# Shaping a nanobody interface against a stress-induced morphogen

The target was the stress-induced morphogen from Sphingomonas.

Target sequence: MAMTEADITAMIVAAIPDAVVHITDLAGDGDHYAATVTAESFRGQSRIAQQRRVYDALGGRMGGVLHALQLKTGVPTS

Starting nanobody, numbered sequentially rather than by an antibody scheme: QVQLQESGGGLVEAGGSLRLSCLGSGLTSSILAYGWFRQAPGKEREFVASILVSDGFTNYADSVKGRFTISRDNAKNTVYLQMSSLKPEDTAVYYCAGVDTNLRRVWGQGTQVTVSS

Predicted complex (target, then binder):
């Protein structure tokens, strides 16, 4: 089931309230996305832990979604 | 603009059940997702559950899966958190939150849930 950019962003922000999400539909197909998610609460967490939080926020809807979502995470630059 | 008001908190014995309500008012048609968070004294606010408005898809923190259910009554602009098998560690102030189409977050004032042993 395809999710819109708005749905993906809303799910991430609903679970990670300090997240800033930049997302692009790579093929315009509603199925392949690139996202950059930054949050202050990621500070001190490994990249793997940060990415796990984002995937968990999507509730398994995109389950096993690494190849369907190109994800970058980090902390905000000041 | 959207306002959220929680209700239904209180004191309940361990093993008991409680239903929280979150009444939305204002431009609620602009909300993409609702969520419940909780904050115990001295701890950070933590995610409990969320629901996507477009199709009702729900998500839960591992600590509450199987015990809590988030649901939404679109006609009443109300989001619910049905809590069962409550434990003392569920004691917290519970907050309703919304995410609007501009990705702005709206928080309610919170409702206290206290689970006695």
């Amino acid at each position: 089931m395809a999710m819109t950019e708005a749905d993906i962003t809303a799910m991430i922000v609903a679970a990670i309230p300090d997240a800033v999400v930049h997302i692009t539909d790579l093929a315009g197909d509603g199925d392949h996305y690139a996202a950059t998610v930054t949050a202050e609460s990621f500070r001190g967490q490994s990249r793997i832990a940060q990415q796990r939080r984002v995937y968990d926020a999507l509730g398994g809807r995109m389950g096993g979604v690494l190849h369907a979502l190109q994800l970058k995470t980090g902390v905000p630059t000041s | 603009q959207v306002q959220l008001q929680e209700s239904g908190g209180g004191l309940v014995e361990a093993g008991g059940s409680l239903r929280l309500s979150c009444l939305g008012s204002g431009l609620t048609s602009s909300i993409l997702a609702y969520g419940w968070f909780r904050q115990a004294p001295g701890k950070e606010r933590e995610f409990v559950a969320s629901i996507l408005v477009s199709d009702g898809f729900t998500n839960y923190a591992d600590s509450v899966k199987g015990r809590f259910t988030i649901s939404r009554d679109n006609a009443k602009n109300t989001v619910y958190l049905q809590m069962s098998s409550l434990k003392p560690e569920d004691t917290a102030v519970y907050y309703c939150a919304g995410v609007d189409t501009n990705l702005r977050r709206v928080w309610g004032q919170g409702t206290q849930v206290t689970v006695s042993s």

All structures and effects on binding described here came from computational prediction, and none was measured at the bench.

## CDR2 and CDR1

The first trial introduced N59S in CDR2, where the binder's Asn59 had hydrogen-bonded to the backbone of target Asp56 and Ala57 and rested against Gly59. Predicted binding was essentially unchanged, and the starting design remained the incumbent, the best design so far. Serine kept only the bond to target Asp56, which suggested that the other contacts of the asparagine contributed little.

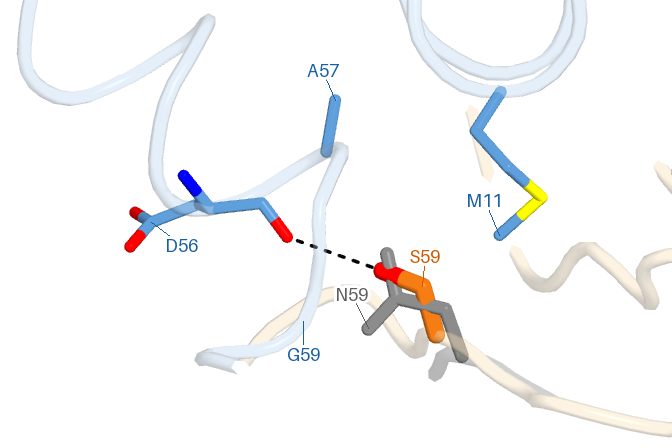
N59S, with the old side chain in gray, the new one in orange, and target Met11, Asp56, Ala57 and Gly59 in blue. Each close-up shows one of several predicted models, with close polar atoms joined by dashes; the description keeps to bonds found in a majority of the models.

A33G removed the methyl group through which the binder's Ala33, in CDR1, met Ala10 on a target helix. The mutation was expected to hurt and was discarded. The variant could not be placed on the target with confidence. Glycine may have left a gap in a close nonpolar fit, or made the loop more flexible.

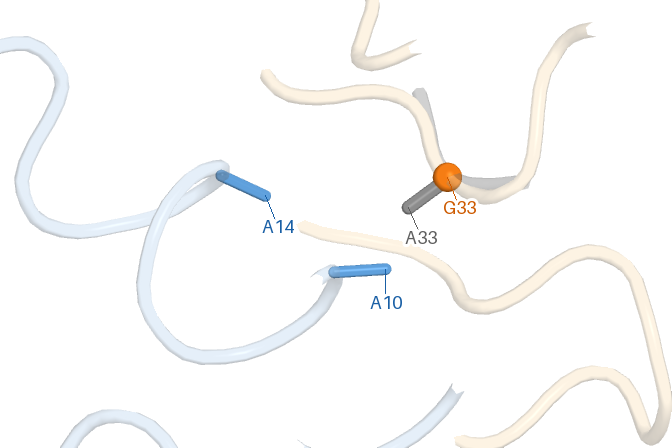
A33G beside target Ala10 and Ala14.

In CDR2, S54R replaced a serine that hydrogen-bonded to target Asp7. It made no appreciable difference to predicted binding, so the serine stayed. Arginine lay against target Asp7, formed a salt bridge with it and hydrogen-bonded to the backbone of Ala2, but it also approached the target's Arg61. Repulsion between these positive charges may have offset the new attractions.

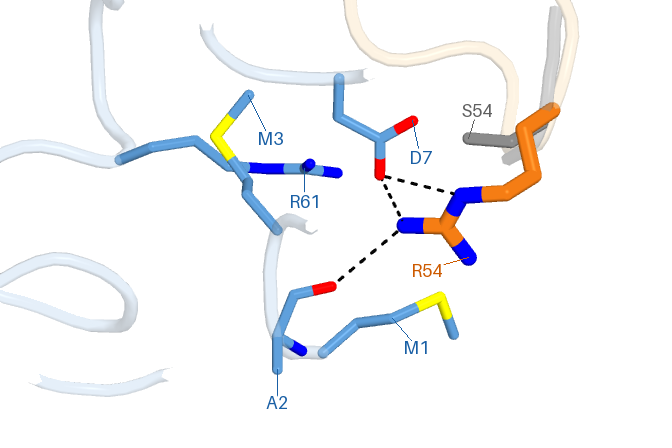
S54R with target Met1, Ala2, Met3, Asp7 and Arg61.

## CDR3 along the target helix and adjoining loop

L103N exchanged a CDR3 leucine, which leaned on target Thr9, for a polar residue of similar size. Predicted binding held about level, and the incumbent stood. Asparagine still reached Thr9, although the binder's framework residue Phe37 lost contact with target Ala14 and Ala15. Leucine itself appeared to offer no special advantage here.

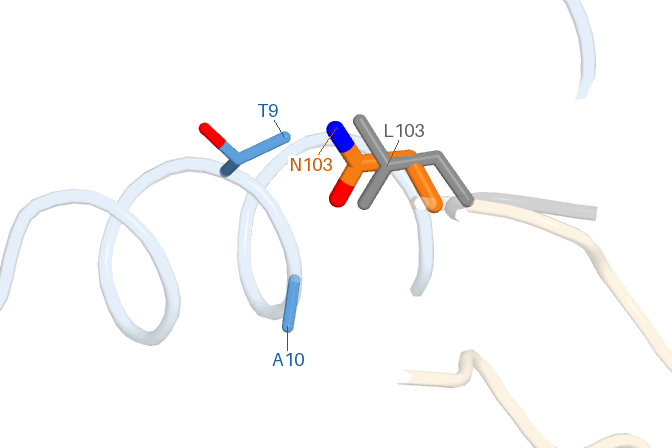
L103N next to target Thr9 and Ala10.

The next trial, R105W, concerned a CDR3 arginine that lay across target Val13 and Pro17 and hydrogen-bonded to the backbone of Pro17 and Ala19. The result was a predicted loss, and arginine was retained. No reliable arrangement of the complex emerged. The broad, rigid indole was perhaps unable to follow a surface to which a flexible chain could adapt.

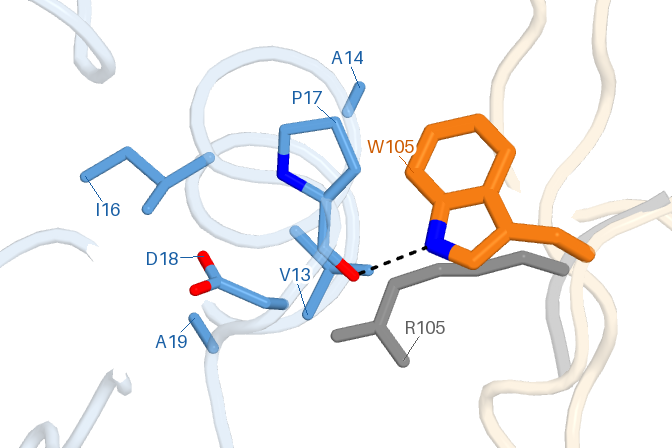
R105W with target Val13, Ala14 and the stretch from Ile16 to Ala19.

## CDR2 near the target's amino terminus

D55L put a hydrocarbon side chain in place of the CDR2 aspartate that formed a salt bridge with target Arg61. Predicted binding improved, and the variant became the incumbent. Leu55 settled against target Met3, and the binder's Phe57 shifted from target Met11 to Met3 as well. Exposed salt bridges often contribute little because water competes for both charges, so a nonpolar cluster around the methionine was plausibly worth more.

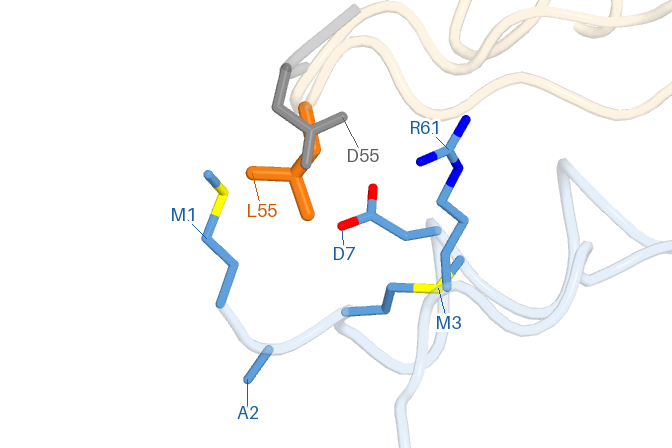
D55L among target Met1, Ala2, Met3, Asp7 and Arg61.

On this background, L52D altered the CDR2 leucine that sat against target Asp7 and Met11. Predicted binding was sharply reduced, and the mutation was rejected. Although no dependable model of the complex was obtained, the earlier contacts suggested a cause: a carboxylate would have faced the like charge of Asp7 while depriving Met11 of a nonpolar partner.

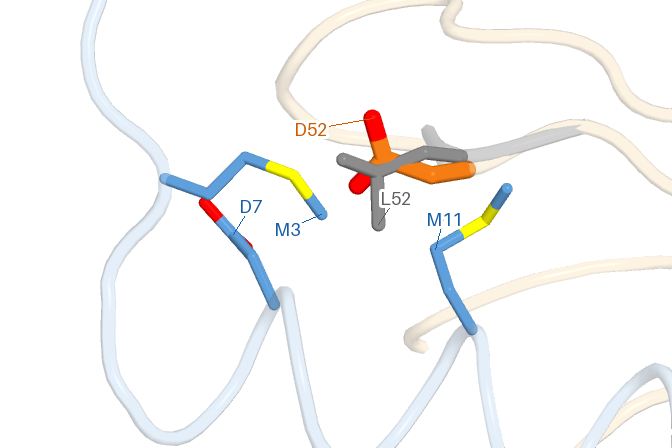
L52D laid onto the earlier design's pose, with target Met3, Asp7 and Met11.

L55E returned a negative charge to binder position 55, where leucine had been in contact with target Met3. This was expected to hurt, and Leu55 was kept. Glutamate merely grazed target Ala2 and no longer covered Met3. Both acidic residues had now fared worse than leucine, consistent with a preference for nonpolar contact at this position.

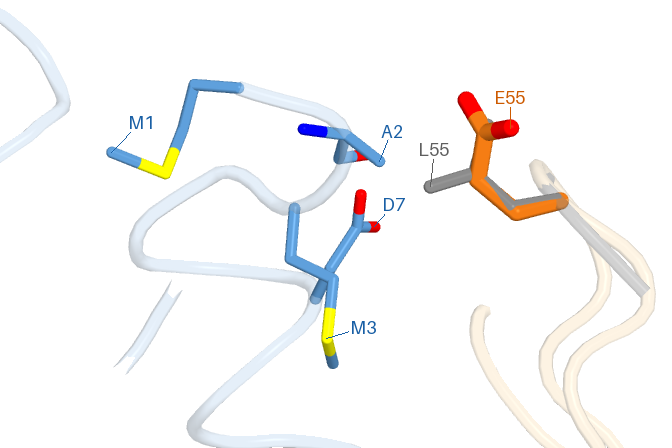
L55E near target Met1, Ala2, Met3 and Asp7.

## The helical face and its margins

R105L shortened and neutralized the CDR3 side chain that, in the incumbent, touched target Val13 and Pro17 and hydrogen-bonded to their backbone. The trial gave a predicted gain, and Leu105 was carried forward with Leu55. Leucine preserved the contacts with Val13 and Pro17 without the hydrogen bonds, while the binder's Leu55 additionally reached target Met1. Taken with the tryptophan result, this suggested a patch suited to a hydrophobic residue of moderate size.

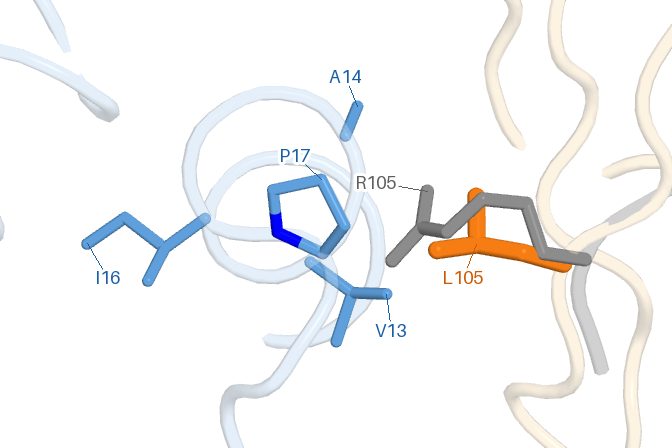
R105L beside target Val13, Ala14, Ile16 and Pro17.

In CDR2, F57I substituted a branched aliphatic chain for the ring that contacted target Met3 and Arg61. Predicted binding was about the same, and Phe57 remained. Isoleucine engaged the same target residues, and the binder's Leu32 picked up a contact with target Ala6. Aromatic character therefore seemed dispensable at position 57.

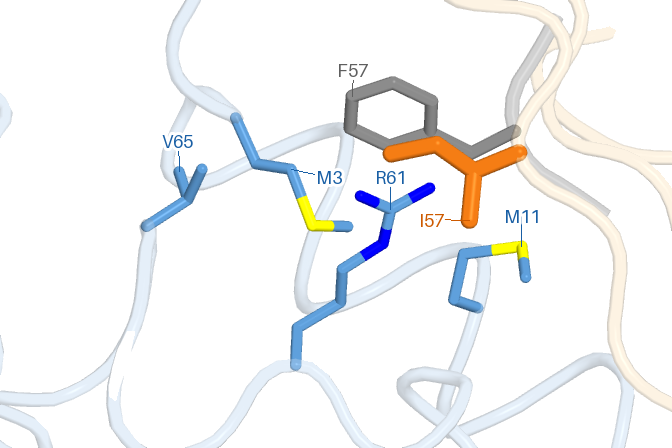
F57I with target Met3, Met11, Arg61 and Val65.

A33R placed a long, charged side chain at the CDR1 position where alanine abutted target Ala10. A large predicted loss followed, leaving the incumbent in place. The variant had no trustworthy binding geometry, probably because arginine could find neither room nor adequate solvation so close to the helix. With glycine also disfavored, the site appeared to accommodate about a methyl group.

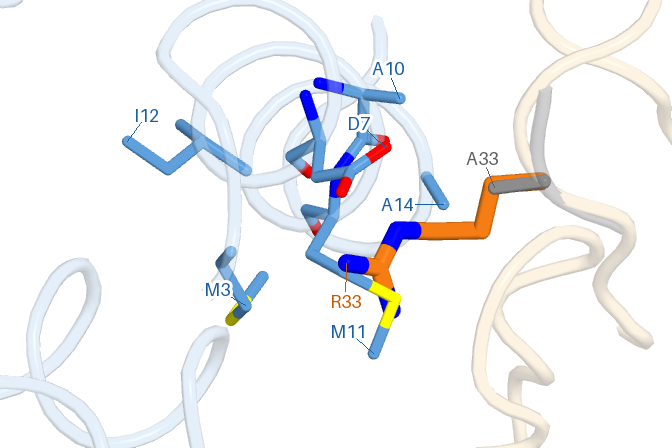
A33R superimposed on the earlier design's pose, with target Met3, Asp7, Ala10, Met11, Ile12 and Ala14.

L105F brought an aromatic ring to the CDR3 position where leucine covered target Val13 and Pro17. Predicted binding was reduced, so leucine was retained. Phenylalanine reached the same residues, but the binder's Ala33 parted from target Ala10, and its Phe37 from target Ala14 and Ala15. The ring may have wedged the binder away from the helix, a reading that also fitted the loss with tryptophan.

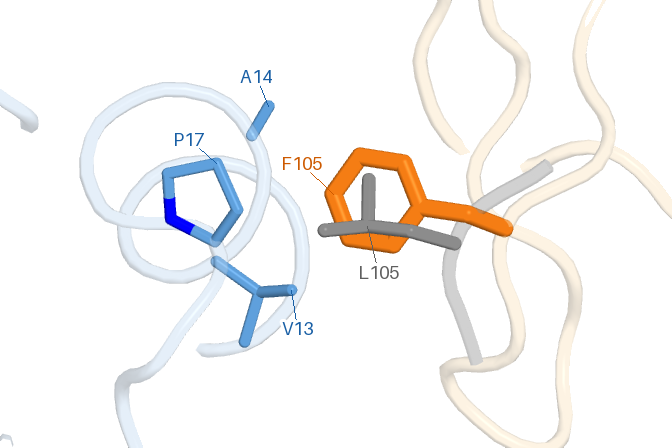
L105F against target Val13, Ala14 and Pro17.

S50K lengthened and charged a CDR2 residue that, as serine, had only brushed target Met11 and Ala14. The mutation was expected to hurt severely and was dropped. The prediction did not settle on a credible complex. The light contact of serine need not have meant spare room, and lysine would probably have crowded the helix and buried a charge among nonpolar groups.

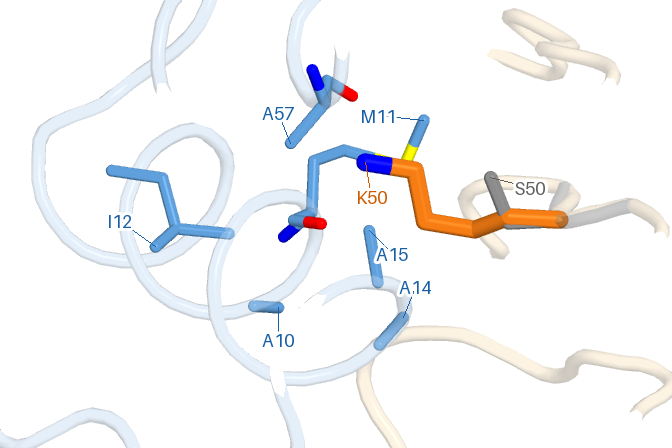
S50K laid onto the earlier design's pose, with target residues including Ala10, Met11, Ala14, Ala15 and Ala57.

In CDR1, L32I moved the branch point of a side chain resting on target Ala10. There was no clear predicted gain or loss, and Leu32 stayed. Isoleucine maintained the contact, and the binder's Leu103 now also touched target Ala10. Either isomer seemed able to supply the nonpolar surface needed there.

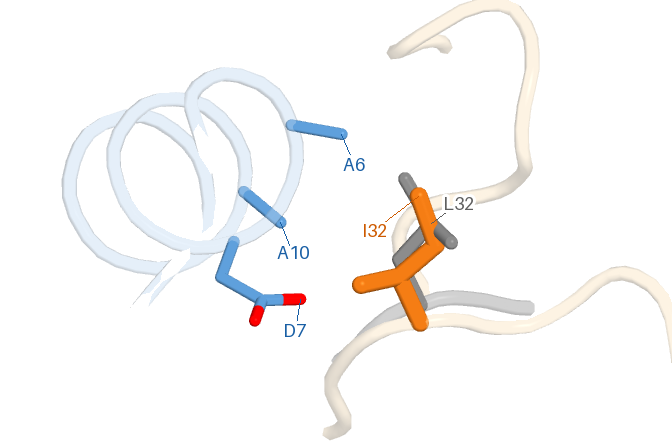
L32I near target Ala6, Asp7 and Ala10.

## The flanks of CDR2

N59I replaced the binder asparagine that hydrogen-bonded to the backbone of target Asp56 and Ala57 and adjoined Gly59. It was expected to help, and Ile59 joined Leu55 and Leu105 in the incumbent. Isoleucine nestled among target Met11, Ala57 and Leu58, while the binder's Phe57 traded target Arg61 for Leu58. Since asparagine and serine had performed alike, the gain probably came from covering a hydrophobic patch that neither polar residue had exploited.

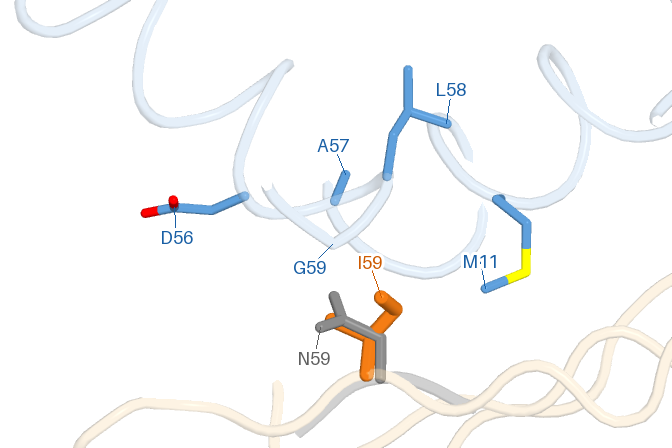
N59I with target Met11, Asp56, Ala57, Leu58 and Gly59.

I51P changed a CDR2 isoleucine that made only glancing contact with target Met11. Predicted binding fell steeply, and Ile51 was kept. No bound position could be assigned with confidence, and so marginal a contact did not explain the loss. Proline lacks a backbone amide hydrogen and restricts the chain's conformation, so it may have distorted the strand that presented the binder's Leu52.

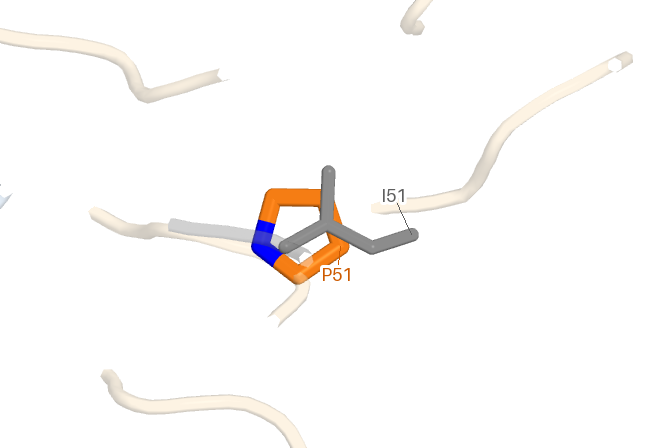
I51P overlaid on the earlier design's pose, with no target residue near enough to be drawn.

## CDR3 over the helical face

V99M introduced a longer, more flexible chain where the CDR3 valine fitted against target Ala10, Val13 and Ala14. The predicted loss was large, and the incumbent was unaltered. The variant yielded no convincing docked structure. Because both residues are hydrophobic, shape was the likelier cause, with methionine overfilling a shallow site that suited the compact valine.

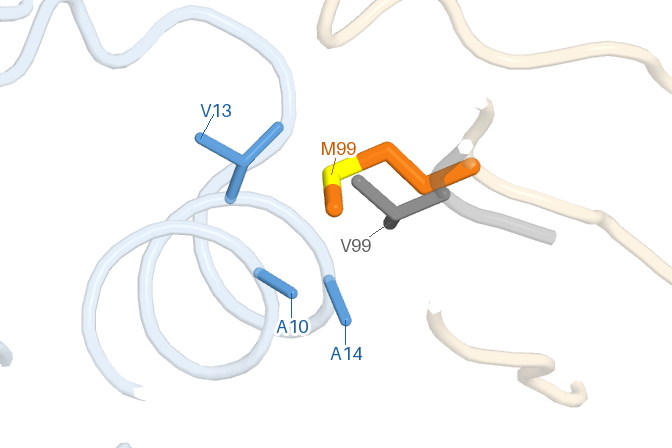
V99M facing target Ala10, Val13 and Ala14.

L103Y installed a phenolic ring in place of the CDR3 leucine that touched target Thr9. Predicted binding improved, and the mutation was adopted. Tyrosine kept the contact with Thr9 and extended to target Ala6, about one helical turn away. Asparagine had been neutral at this position, so the benefit seemed to lie in reach and contact area more than in hydrophobicity.

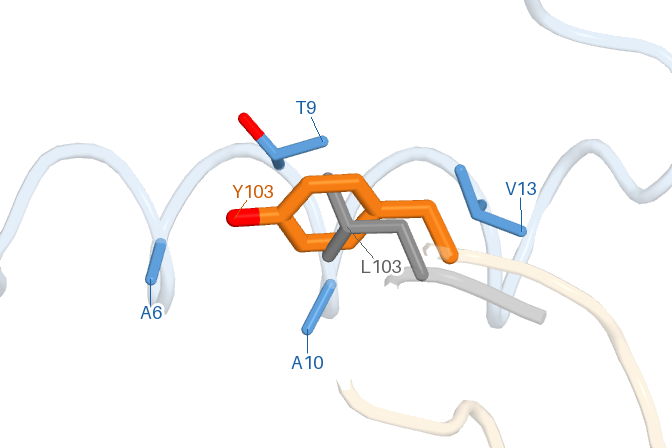
L103Y alongside target Ala6, Thr9, Ala10 and Val13.

## The interface as a whole

The best design overall carried D55L+N59I+L103Y+R105L. Its predicted binding was greatly improved over that of the starting nanobody, and its interface was modelled with confidence.

Final sequence: QVQLQESGGGLVEAGGSLRLSCLGSGLTSSILAYGWFRQAPGKEREFVASILVSLGFTIYADSVKGRFTISRDNAKNTVYLQMSSLKPEDTAVYYCAGVDTNYRLVWGQGTQVTVSS

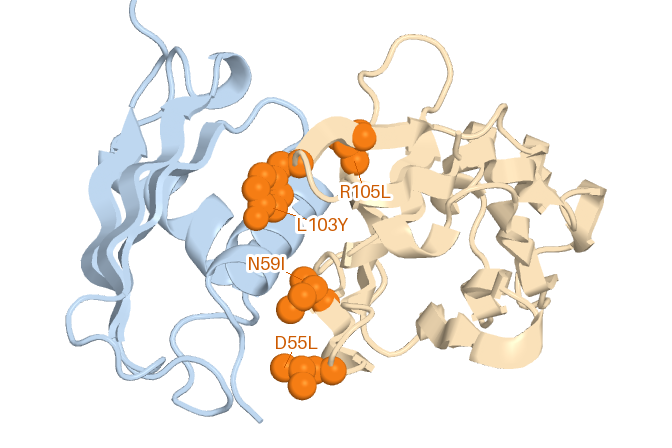
The whole final complex, with the target in pale blue, the binder in pale orange and the side chains that differ from the start as orange spheres.

The predictions favored a largely nonpolar binder surface fitted closely to the target helix running from Ala6 to Ala15. At its center, target Ala10, Val13 and Ala14 called for compact partners, supplied by the binder's Ala33 and Val99, with leucine or isoleucine at position 32. The binder's Leu52 covered target Met3, Asp7 and Met11, and its Ser54 hydrogen-bonded to Asp7. The framework aromatics Phe37, Phe47 and Trp107 together covered target Ala14, Ala15 and Pro17, although no trial tested them.

Around this core, the predictions favored wider nonpolar contact, even at the cost of a salt bridge or backbone hydrogen bonds. The preferred binder residues were leucine at 55 for target Met1 and Met3, isoleucine at 59 for target Met11, Ala57 and Leu58, tyrosine at 103 for target Ala6 and Thr9, and leucine at 105 for target Val13 and Pro17. Binder position 57 accepted either phenylalanine or isoleucine.

The binder substitutions to avoid, according to the predictions, were acidic residues at 52 and 55, aromatic rings at 105, glycine at 33 and proline at 51. Long side chains close to the helix, whether arginine at 33, lysine at 50 or methionine at 99, were all strongly disfavored. The modelled target was best served by small residues at the center of the interface and well-fitted, mostly hydrophobic ones at its margins.